# A minibinder's interface with a DUF4031 domain-containing protein

## The starting interface

The starting design is a 69-residue, three-helix minibinder that rests mainly through its third helix on the target, a DUF4031 domain-containing protein from Alphaproteobacteria. All structures and binding effects described here are computed predictions, and none is measured.

Target sequence: MAVYVDQPLFPFGRMVMCHMWADSLDELHAMADRLGLKRAWFQCPPKASWEHYDVSKGVRAKALAFGAIETDRYGAVYFVAQREGRTEVVERIDRVRQQAAEDALAEQLSQVEASP

Starting binder sequence: QSAIDRLLEKFEKNPGLSFEEMKEMFINVFLKEYKEEGIEPELSVYILQFRAESFVGLVLRLRAEEANQ

Structure prediction before any mutation:
């Protein structure tokens, strides 16, 4: 049972935002309360496509300090796809993550191999 | 000037754009970048839809707050 944050989306004026979500709404709202977020900022269906808060870079840093788990850019889609049973999306993300890990390992090995 | 700054400028100049139209414009800005990073087009659209929803929703929310202040 955990709370998650993804990577900052982009600069927007002085704001850089990311998603924050959790395995359960109780966990999500407990973290939001701890961070001082207003319930009015909670995004959920039907207005939004899924349950989350949009949080600033500063709030994200506090969430991480309170034990939130950092995810890559695929985190939100992966979570929703698993919940909705969209196995084709889950499997594609698994493959992309695996390839990235293999590329990173290969890069590390090429640096060692290039040493005289 | 960044592509995001140009996008925000277009939103200001075209207040009649729908939520879906604004999301589509956001997605188109970043779809090329994701393709250059090697991300599959269909997966790119899924990811960018989540980000576009948050971005456009934030723009509209901040504008509503400014109008009240």
């Amino acid at each position: 049972m955990a709370v998650y944050v993804d990577q900052p989306l982009f600069p927007f004026g002085r704001m850089v935002m990311c998603h924050m979500w959790a395995d359960s709404l109780d966990e999500l709202h407990a973290m939001a309360d701890r961070l001082g977020l207003k319930r009015a900022w909670f995004q959920c269906p039907p207005k939004a496509s899924w349950e989350h808060y949009d949080v600033s870079k500063g709030v994200r840093a506090k969430a991480l300090a309170f034990g939130a788990i950092e995810t890559d850019r695929y985190g939100a889609v992966y979570f929703v796809a698993q919940r909705e049973g969209r196995t084709e999306v889950v499997e594609r993300i698994d493959r992309v993550r695996q390839q990235a890990a293999e590329d990173a390992l290969a890069e590390q090995l090429s640096q060692v191999e290039a040493s005289p | 000037q960044s592509a995001i700054d140009r996008l925000l400028e277009k939103f200001e100049k075209n207040p009649g754009l729908s939520f879906e139209e604004m999301k589509e414009m956001f997605i188109n800005v970043f779809l090329k970048e994701y393709k250059e990073e090697g991300i599959e087009p269909e997966l790119s659209v899924y990811i960018l839809q989540f980000r576009a929803e948050s971005f456009v929703g934030l723009v509209l929310r901040l504008r509503a707050e400014e109008a009240n202040q």

Early in binder helix 3, Leu43, Tyr46, Ile47 and Phe50 cover a hydrophobic surface on the target's helices. Midway, binder Glu53 and Ser54 hydrogen-bond to target Ser49 and His19, respectively. Farther along, binder Phe55, Leu58, Val59 and Leu62 join Leu8 of helix 1 around target Phe12. Salt bridges link binder Glu37 to target Arg73, and binder Glu40 and Glu42 to target Arg92.

Mutations refer to the binder. Each variant is made from, and compared with, the parent, meaning the best design so far.

## The polar center and the arginine flank

With p.Arg51Lys, predicted binding is essentially unaffected. Lysine lies against target Leu9 as arginine does, suggesting that either aliphatic stem serves at this helix 3 position. The parent keeps arginine.

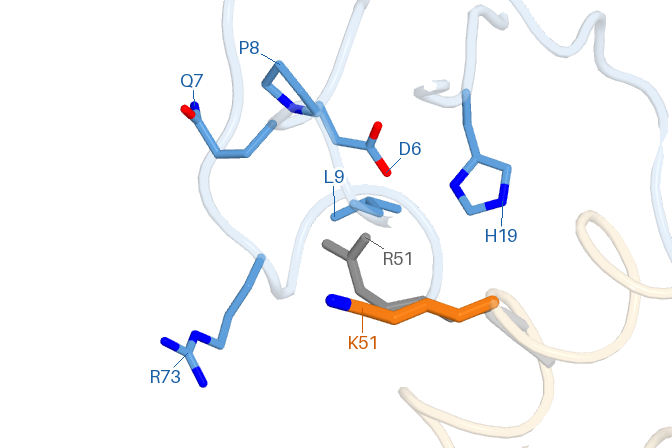
The p.Arg51Lys site near target Leu9 and His19, with the old side chain gray, the new one orange and target residues blue. Throughout, dashed lines are the polar contacts of just the one model drawn; the text follows the consensus of the predictions, so the two can differ.

Given p.Glu37Trp and p.Ser54Lys, the binder is predicted to hold the target far more loosely, and neither is kept. No reliable pose emerges, so the new contacts are unknown. Tryptophan cannot form helix 2's salt bridge to target Arg73, and lysine may be too long for serine's place beside target His19.

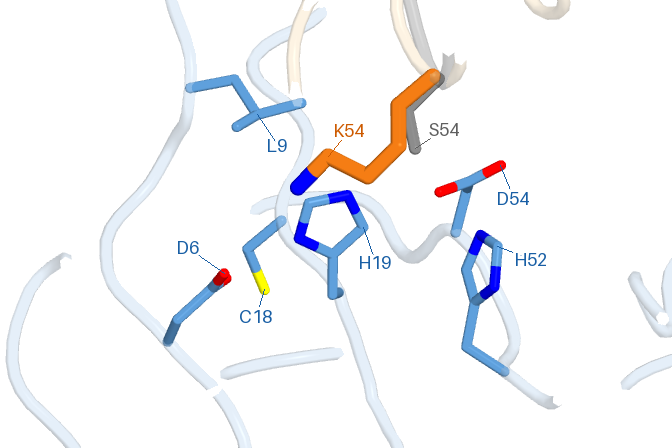
The p.Ser54Lys site near target His19, His52 and Asp54, with the variant laid onto the parent's pose.

Carrying p.Tyr34Gln, the modelled complex appears about as stable as the parent's. This helix 2 tyrosine only grazes target Arg73, and glutamine finds no lasting partner. Binder Ser54 gains contacts with target Phe10 and His52 without evident benefit, and the parent stands.

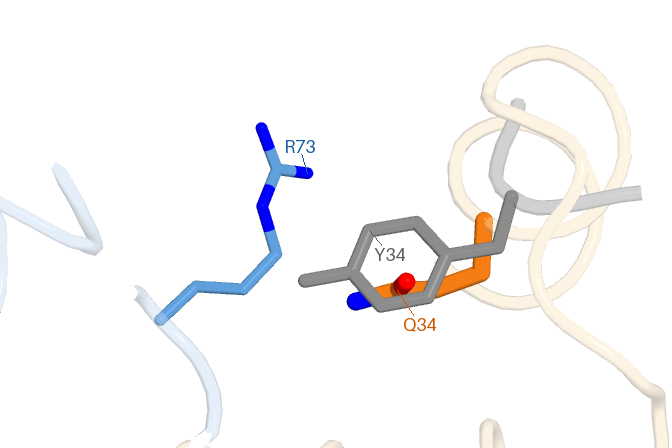
The p.Tyr34Gln site beside target Arg73.

The p.Glu40Asp mutation boosts predicted affinity and is carried forward. In the loop before helix 3, aspartate preserves the salt bridge to target Arg92 and also packs against it. Binder Leu43 gains target Tyr74 and Val96, while binder Ile47 trades target Val77 for Arg73. The shorter acid may seat this region more favorably.

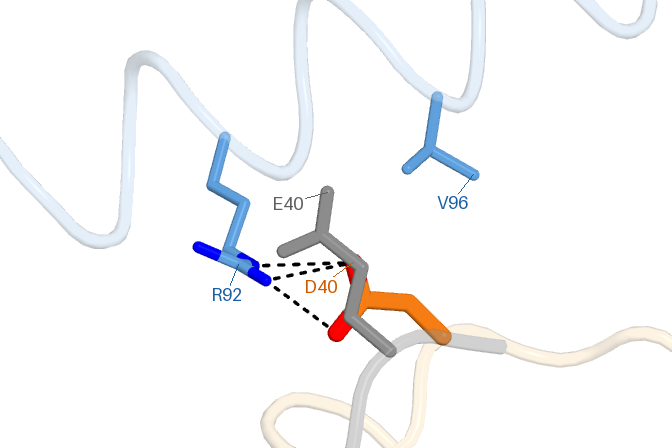
The p.Glu40Asp site with target Arg92 and Val96.

## Helix 3 against the target's strands and helices

The p.Val59Ser, p.Arg61Phe variant is predicted to bind worse and is set aside. Late in helix 3, serine only brushes target Phe12, where valine packs, and phenylalanine loses arginine's light contact with target Trp41 and Gln43. Binder Phe55 also leaves target Phe10. Reduced hydrophobic cover is a plausible cause, though either mutation could contribute.

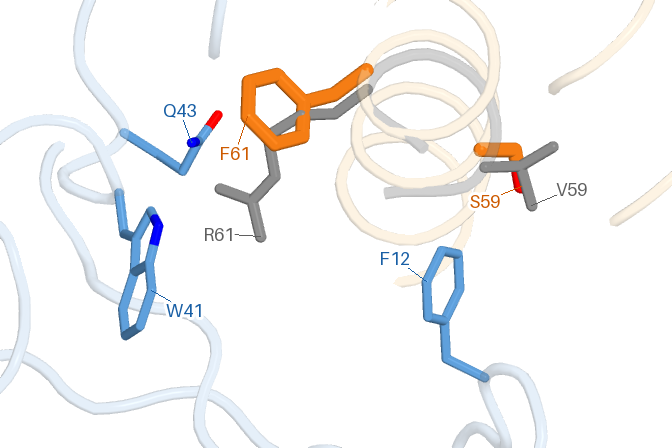
The p.Val59Ser and p.Arg61Phe sites with target Phe12, Trp41 and Gln43.

With p.Phe50Ile, computed binding suffers, so phenylalanine stays. Isoleucine still meets target Trp50, Ala76 and Val77 but no longer reaches Val80. Although binder Ile47 regains target Val77, the smaller, branched side chain probably underfills this pocket.

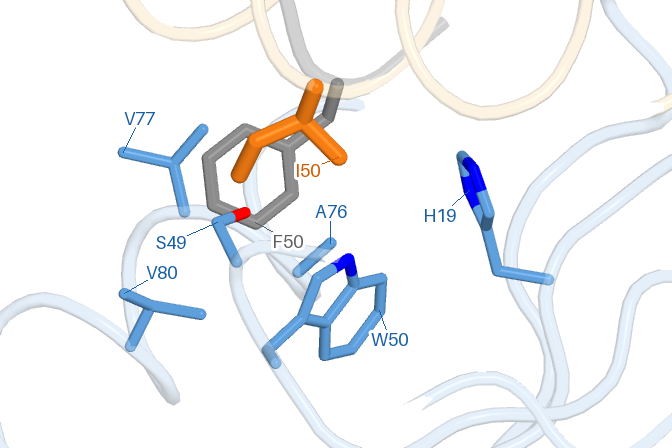
The p.Phe50Ile site among target Trp50, Ala76, Val77 and Val80.

Given p.Arg51Thr, the binder is expected to hold the target much as the parent does. Threonine keeps target Leu9 and adds Phe10, while binder Leu58 loses target Met17. These shifts may cancel, and the mutation is not adopted.

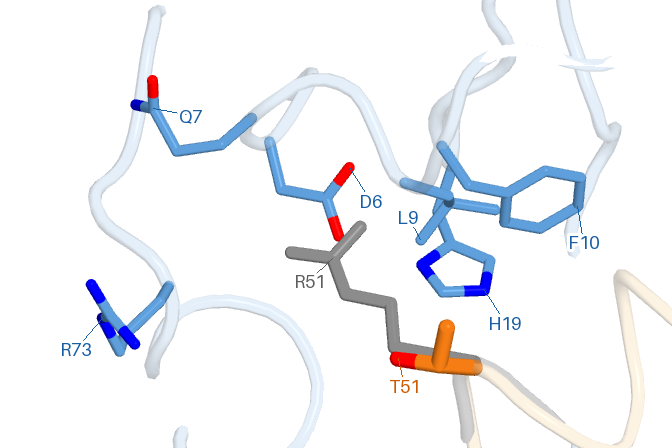
The p.Arg51Thr site near target Leu9 and Phe10.

Carrying p.Ile47Tyr and p.Glu53Leu, the modelled complex appears far less stable, and the parent is retained. The variant cannot be placed with confidence. Leucine lacks the carboxylate that hydrogen-bonds to the side chain and backbone of target Ser49, and tyrosine may crowd isoleucine's site against target Arg73 and Tyr74.

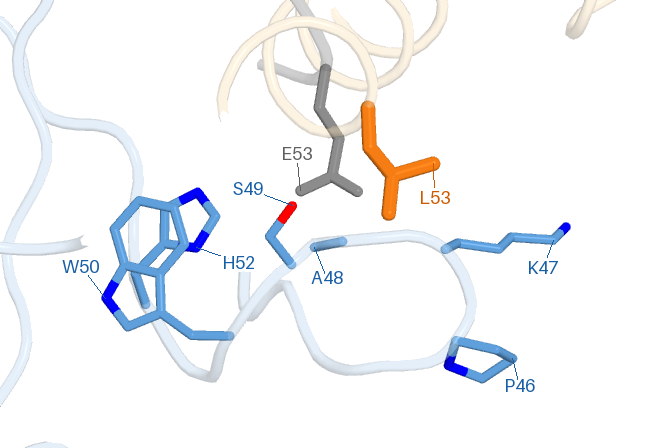
The p.Glu53Leu site beside target Lys47, Ala48 and Ser49.

Together, p.Phe30Arg and p.Arg51Gln greatly boost predicted affinity, and both enter the parent. On helix 2, arginine hydrogen-bonds to the backbone of target Leu9, whereas phenylalanine has no stable target contact. Binder residue 51 shifts from target Leu9 to Phe10, and binder Tyr46 gains target Arg86. A long donor anchored to the strand could explain the gain, but neither mutation is tested alone.

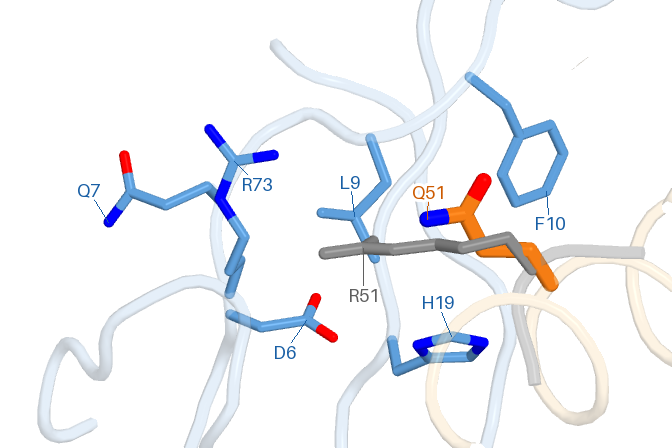
The p.Arg51Gln site near target Leu9, Phe10 and His19.

## The binder's loop and the polar contacts

The p.Asp40Trp, p.Val59Trp variant is predicted to bind far worse and is dropped. Binder Trp40 gives up the salt bridge to target Arg92 and finds no steady substitute, while Trp59 still meets target Phe12. Binder Glu37 and Ile39 lose target Arg73, and binder Tyr46 loses target Val77, suggesting that the whole flank is disturbed.

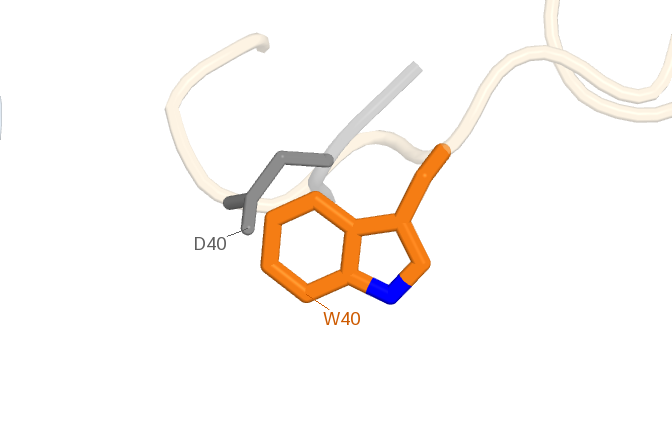
The p.Asp40Trp site, with the parent laid onto the new pose and no target residue near enough to draw.

With p.Ser54Glu and p.Val59Lys, computed binding suffers severely, and neither is retained. The parent's Ser54 hydrogen-bonds to target His19, His52 and Asp54. Glutamate bonds to the histidines and target Trp50, but brings its negative charge close to Asp54, a likely repulsion. Lysine loses valine's packing against target Phe12, and binder Glu53 loses its bond to the target Ser49 backbone.

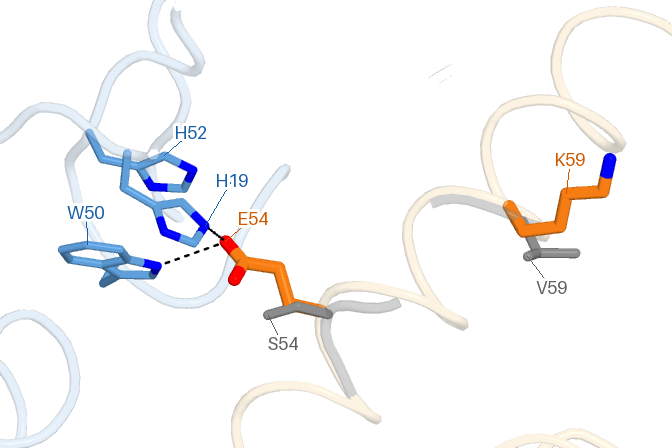
The p.Ser54Glu and p.Val59Lys sites with target His19, Trp50 and His52, the parent laid onto the new pose.

Given p.Asp40Glu, the binder is predicted to hold the target far more loosely, so aspartate stays. This reversal agrees with the earlier preference for the shorter acid. Here, however, both residues pack and form a salt bridge with target Arg92, so the contacts do not explain the loss.

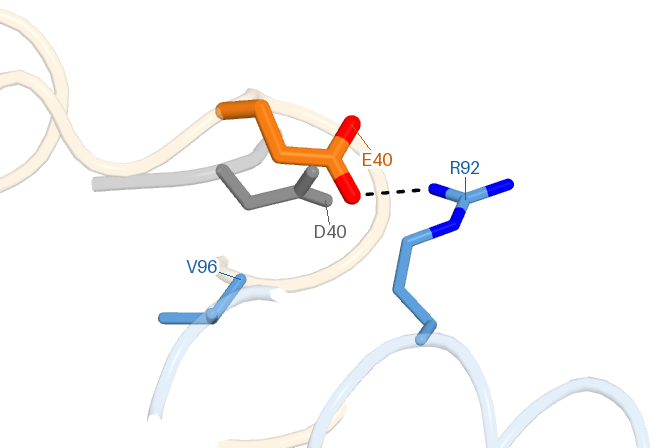
The p.Asp40Glu site with target Arg92 and Val96.

Carrying p.Ile47Leu and p.Glu53Tyr, the modelled complex appears much less stable, and the pair is discarded. Leucine keeps target Tyr74 but exchanges Arg73 for Val77. Tyrosine rests on target Lys47 and Ala48 without glutamate's hydrogen bonds to Ser49. Bonds from binder Arg30 to target Leu9 and binder Ser54 to target His52 also disappear, and the new packing apparently fails to compensate.

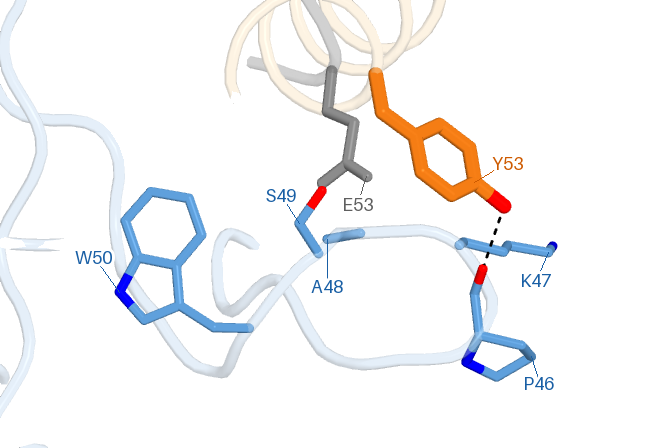
The p.Glu53Tyr site beside target Lys47, Ala48 and Ser49.

## The hydrophobic pocket and the interface rim

Together, p.Tyr34Glu and p.Phe50Trp severely compromise predicted affinity, leaving the parent in place. Glutamate turns a glancing contact with target Arg73 into a salt bridge, though binder Ile47 loses that arginine. The new tryptophan touches the same pocket residues as phenylalanine. Its bulk may strain the fit, but the contacts alone do not account for so large a loss.

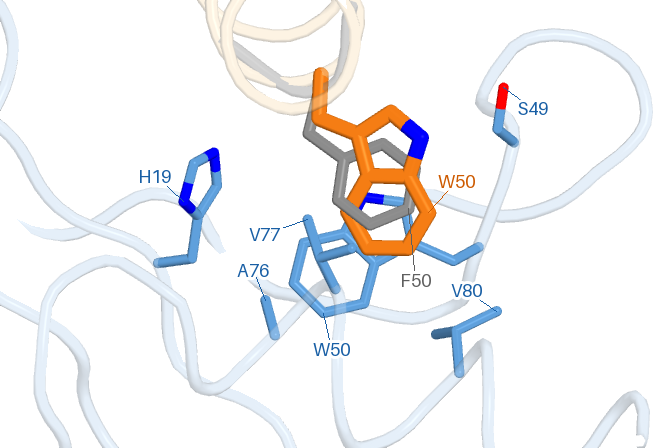
The binder's p.Phe50Trp site among target Trp50, Ala76, Val77 and Val80.

The p.Glu12Arg, p.Gly57Asn variant is predicted to bind better and becomes the parent. On helix 3, where glycine makes no lasting contact, asparagine hydrogen-bonds to target Gln43 and the backbone of Lys47. Binder residue 12, on helix 1, engages the target in neither form. The amide's fit to these loop groups is the likelier cause, although it is not isolated.

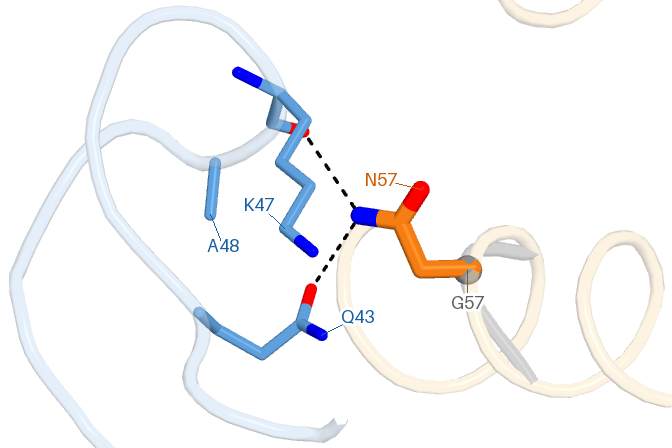
The p.Gly57Asn site with target Gln43, Lys47 and Ala48.

With p.Leu8Met and p.Gln51Phe, computed binding suffers, and neither is kept. Methionine preserves helix 1's contact with target Phe12, while phenylalanine meets target His19 instead of Leu9 and Phe10. Packing changes at binder Asp40, Glu53 and Ser54 too, perhaps because a rigid ring unsettles the polar center.

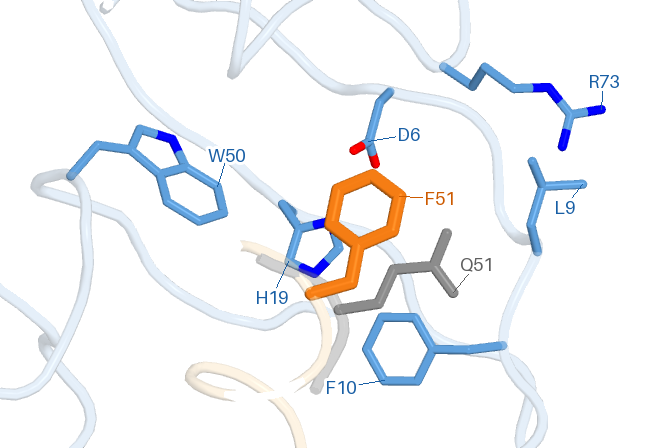
The p.Gln51Phe site near target Leu9, Phe10 and His19.

Given p.Phe50Leu and p.Val59Leu, the binder is expected to hold the target more loosely, so the parent stands. Binder Leu59 maintains contact with target Phe12, joined by binder Leu62. Like isoleucine before it, binder Leu50 misses target Val80, again suggesting an underfilled pocket.

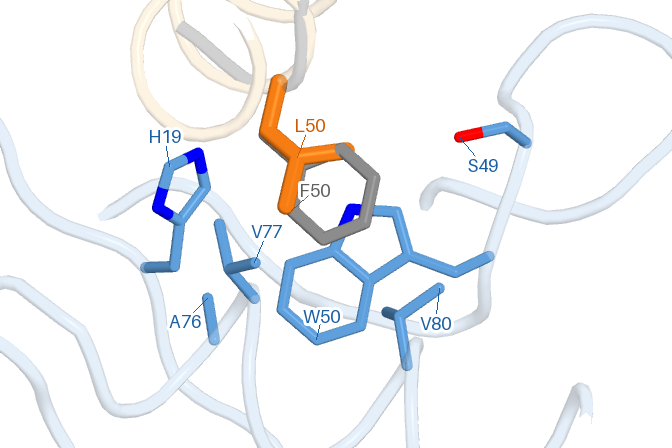
The p.Phe50Leu site among target Trp50, Ala76, Val77 and Val80.

Carrying p.Phe50Leu and p.Ser54Phe, the modelled complex appears far less stable, and the variant is set aside. Leucine again falls short of target Val80. Phenylalanine lies against target Leu9, Phe10, Met17 and Asp54, but serine's hydrogen bonds vanish, and binder Ile4 and Phe55 lose target Pro11 and Phe12, respectively. The steeper decline than in the preceding variant suggests an added cost at binder position 54.

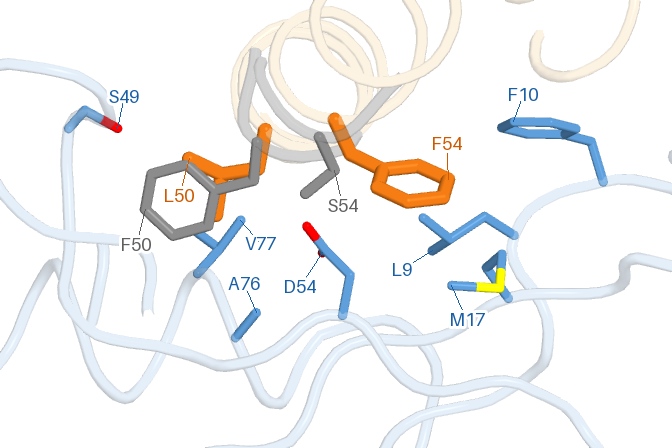
The p.Phe50Leu and p.Ser54Phe sites with target Phe10, Met17, Asp54 and Val77.

Together, p.Ile4Val and p.Tyr46Leu spare predicted affinity, and the parent is unchanged. Valine on helix 1 still touches target Pro11. Leucine on helix 3 keeps target Val77 and Val89 but loses tyrosine's packing and hydrogen bond with Arg86, which therefore seem dispensable here.

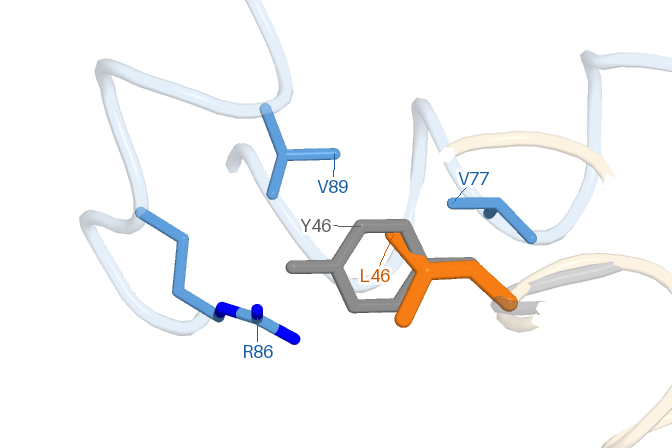
The p.Tyr46Leu site with target Val77, Arg86 and Val89.

## The whole interface

The best design carries p.Glu12Arg, p.Phe30Arg, p.Glu40Asp, p.Arg51Gln and p.Gly57Asn. It is predicted to bind far better than the starting design, through a confidently modelled interface.

Final binder sequence: QSAIDRLLEKFRKNPGLSFEEMKEMFINVRLKEYKEEGIDPELSVYILQFQAESFVNLVLRLRAEEANQ

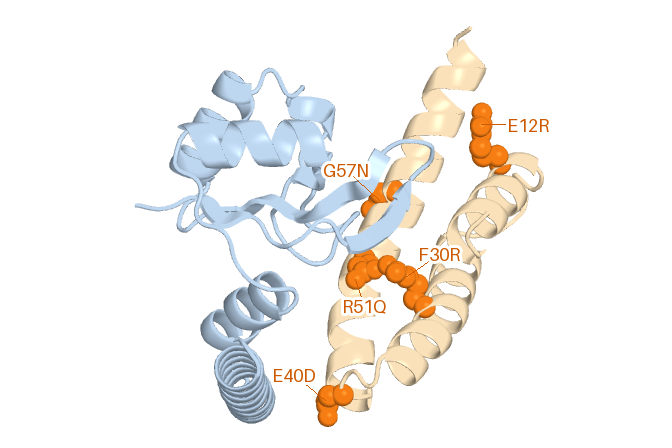
The final complex, with the target pale blue, the binder pale orange and side chains that differ from the start as orange spheres.

The predictions favor a helix with hydrophobic contacts on either side of a polar center. On one side, binder Leu43, Tyr46 and Ile47 cover the target's helices, and Phe50 spans the pocket from target Trp50 to Val80. On the other, nonpolar residues at binder positions 8, 55, 58 and 59 surround target Phe12. In the center, the favored set is a small Ser54 facing target His19, His52 and Asp54, an acidic Glu53 facing target Ser49, and an amide, Asn57, facing target Gln43 and Lys47.

Outside that helix, the predictions favor acids opposite target Arg73 and Arg92, with aspartate preferred to glutamate at binder position 40. They also favor binder Arg30, which reaches the target Leu9 backbone, in combination with binder Gln51. Binder positions 4, 34, 46 and 51 tolerate some substitution.

The predictions disfavor aliphatic replacements for binder Phe50. On the less direct evidence of paired mutations, they also argue against tryptophan at binder positions 37, 40 or 50, phenylalanine at 51, loss of the carboxylate at 53, bulk or charge at 54, and polar residues at 59.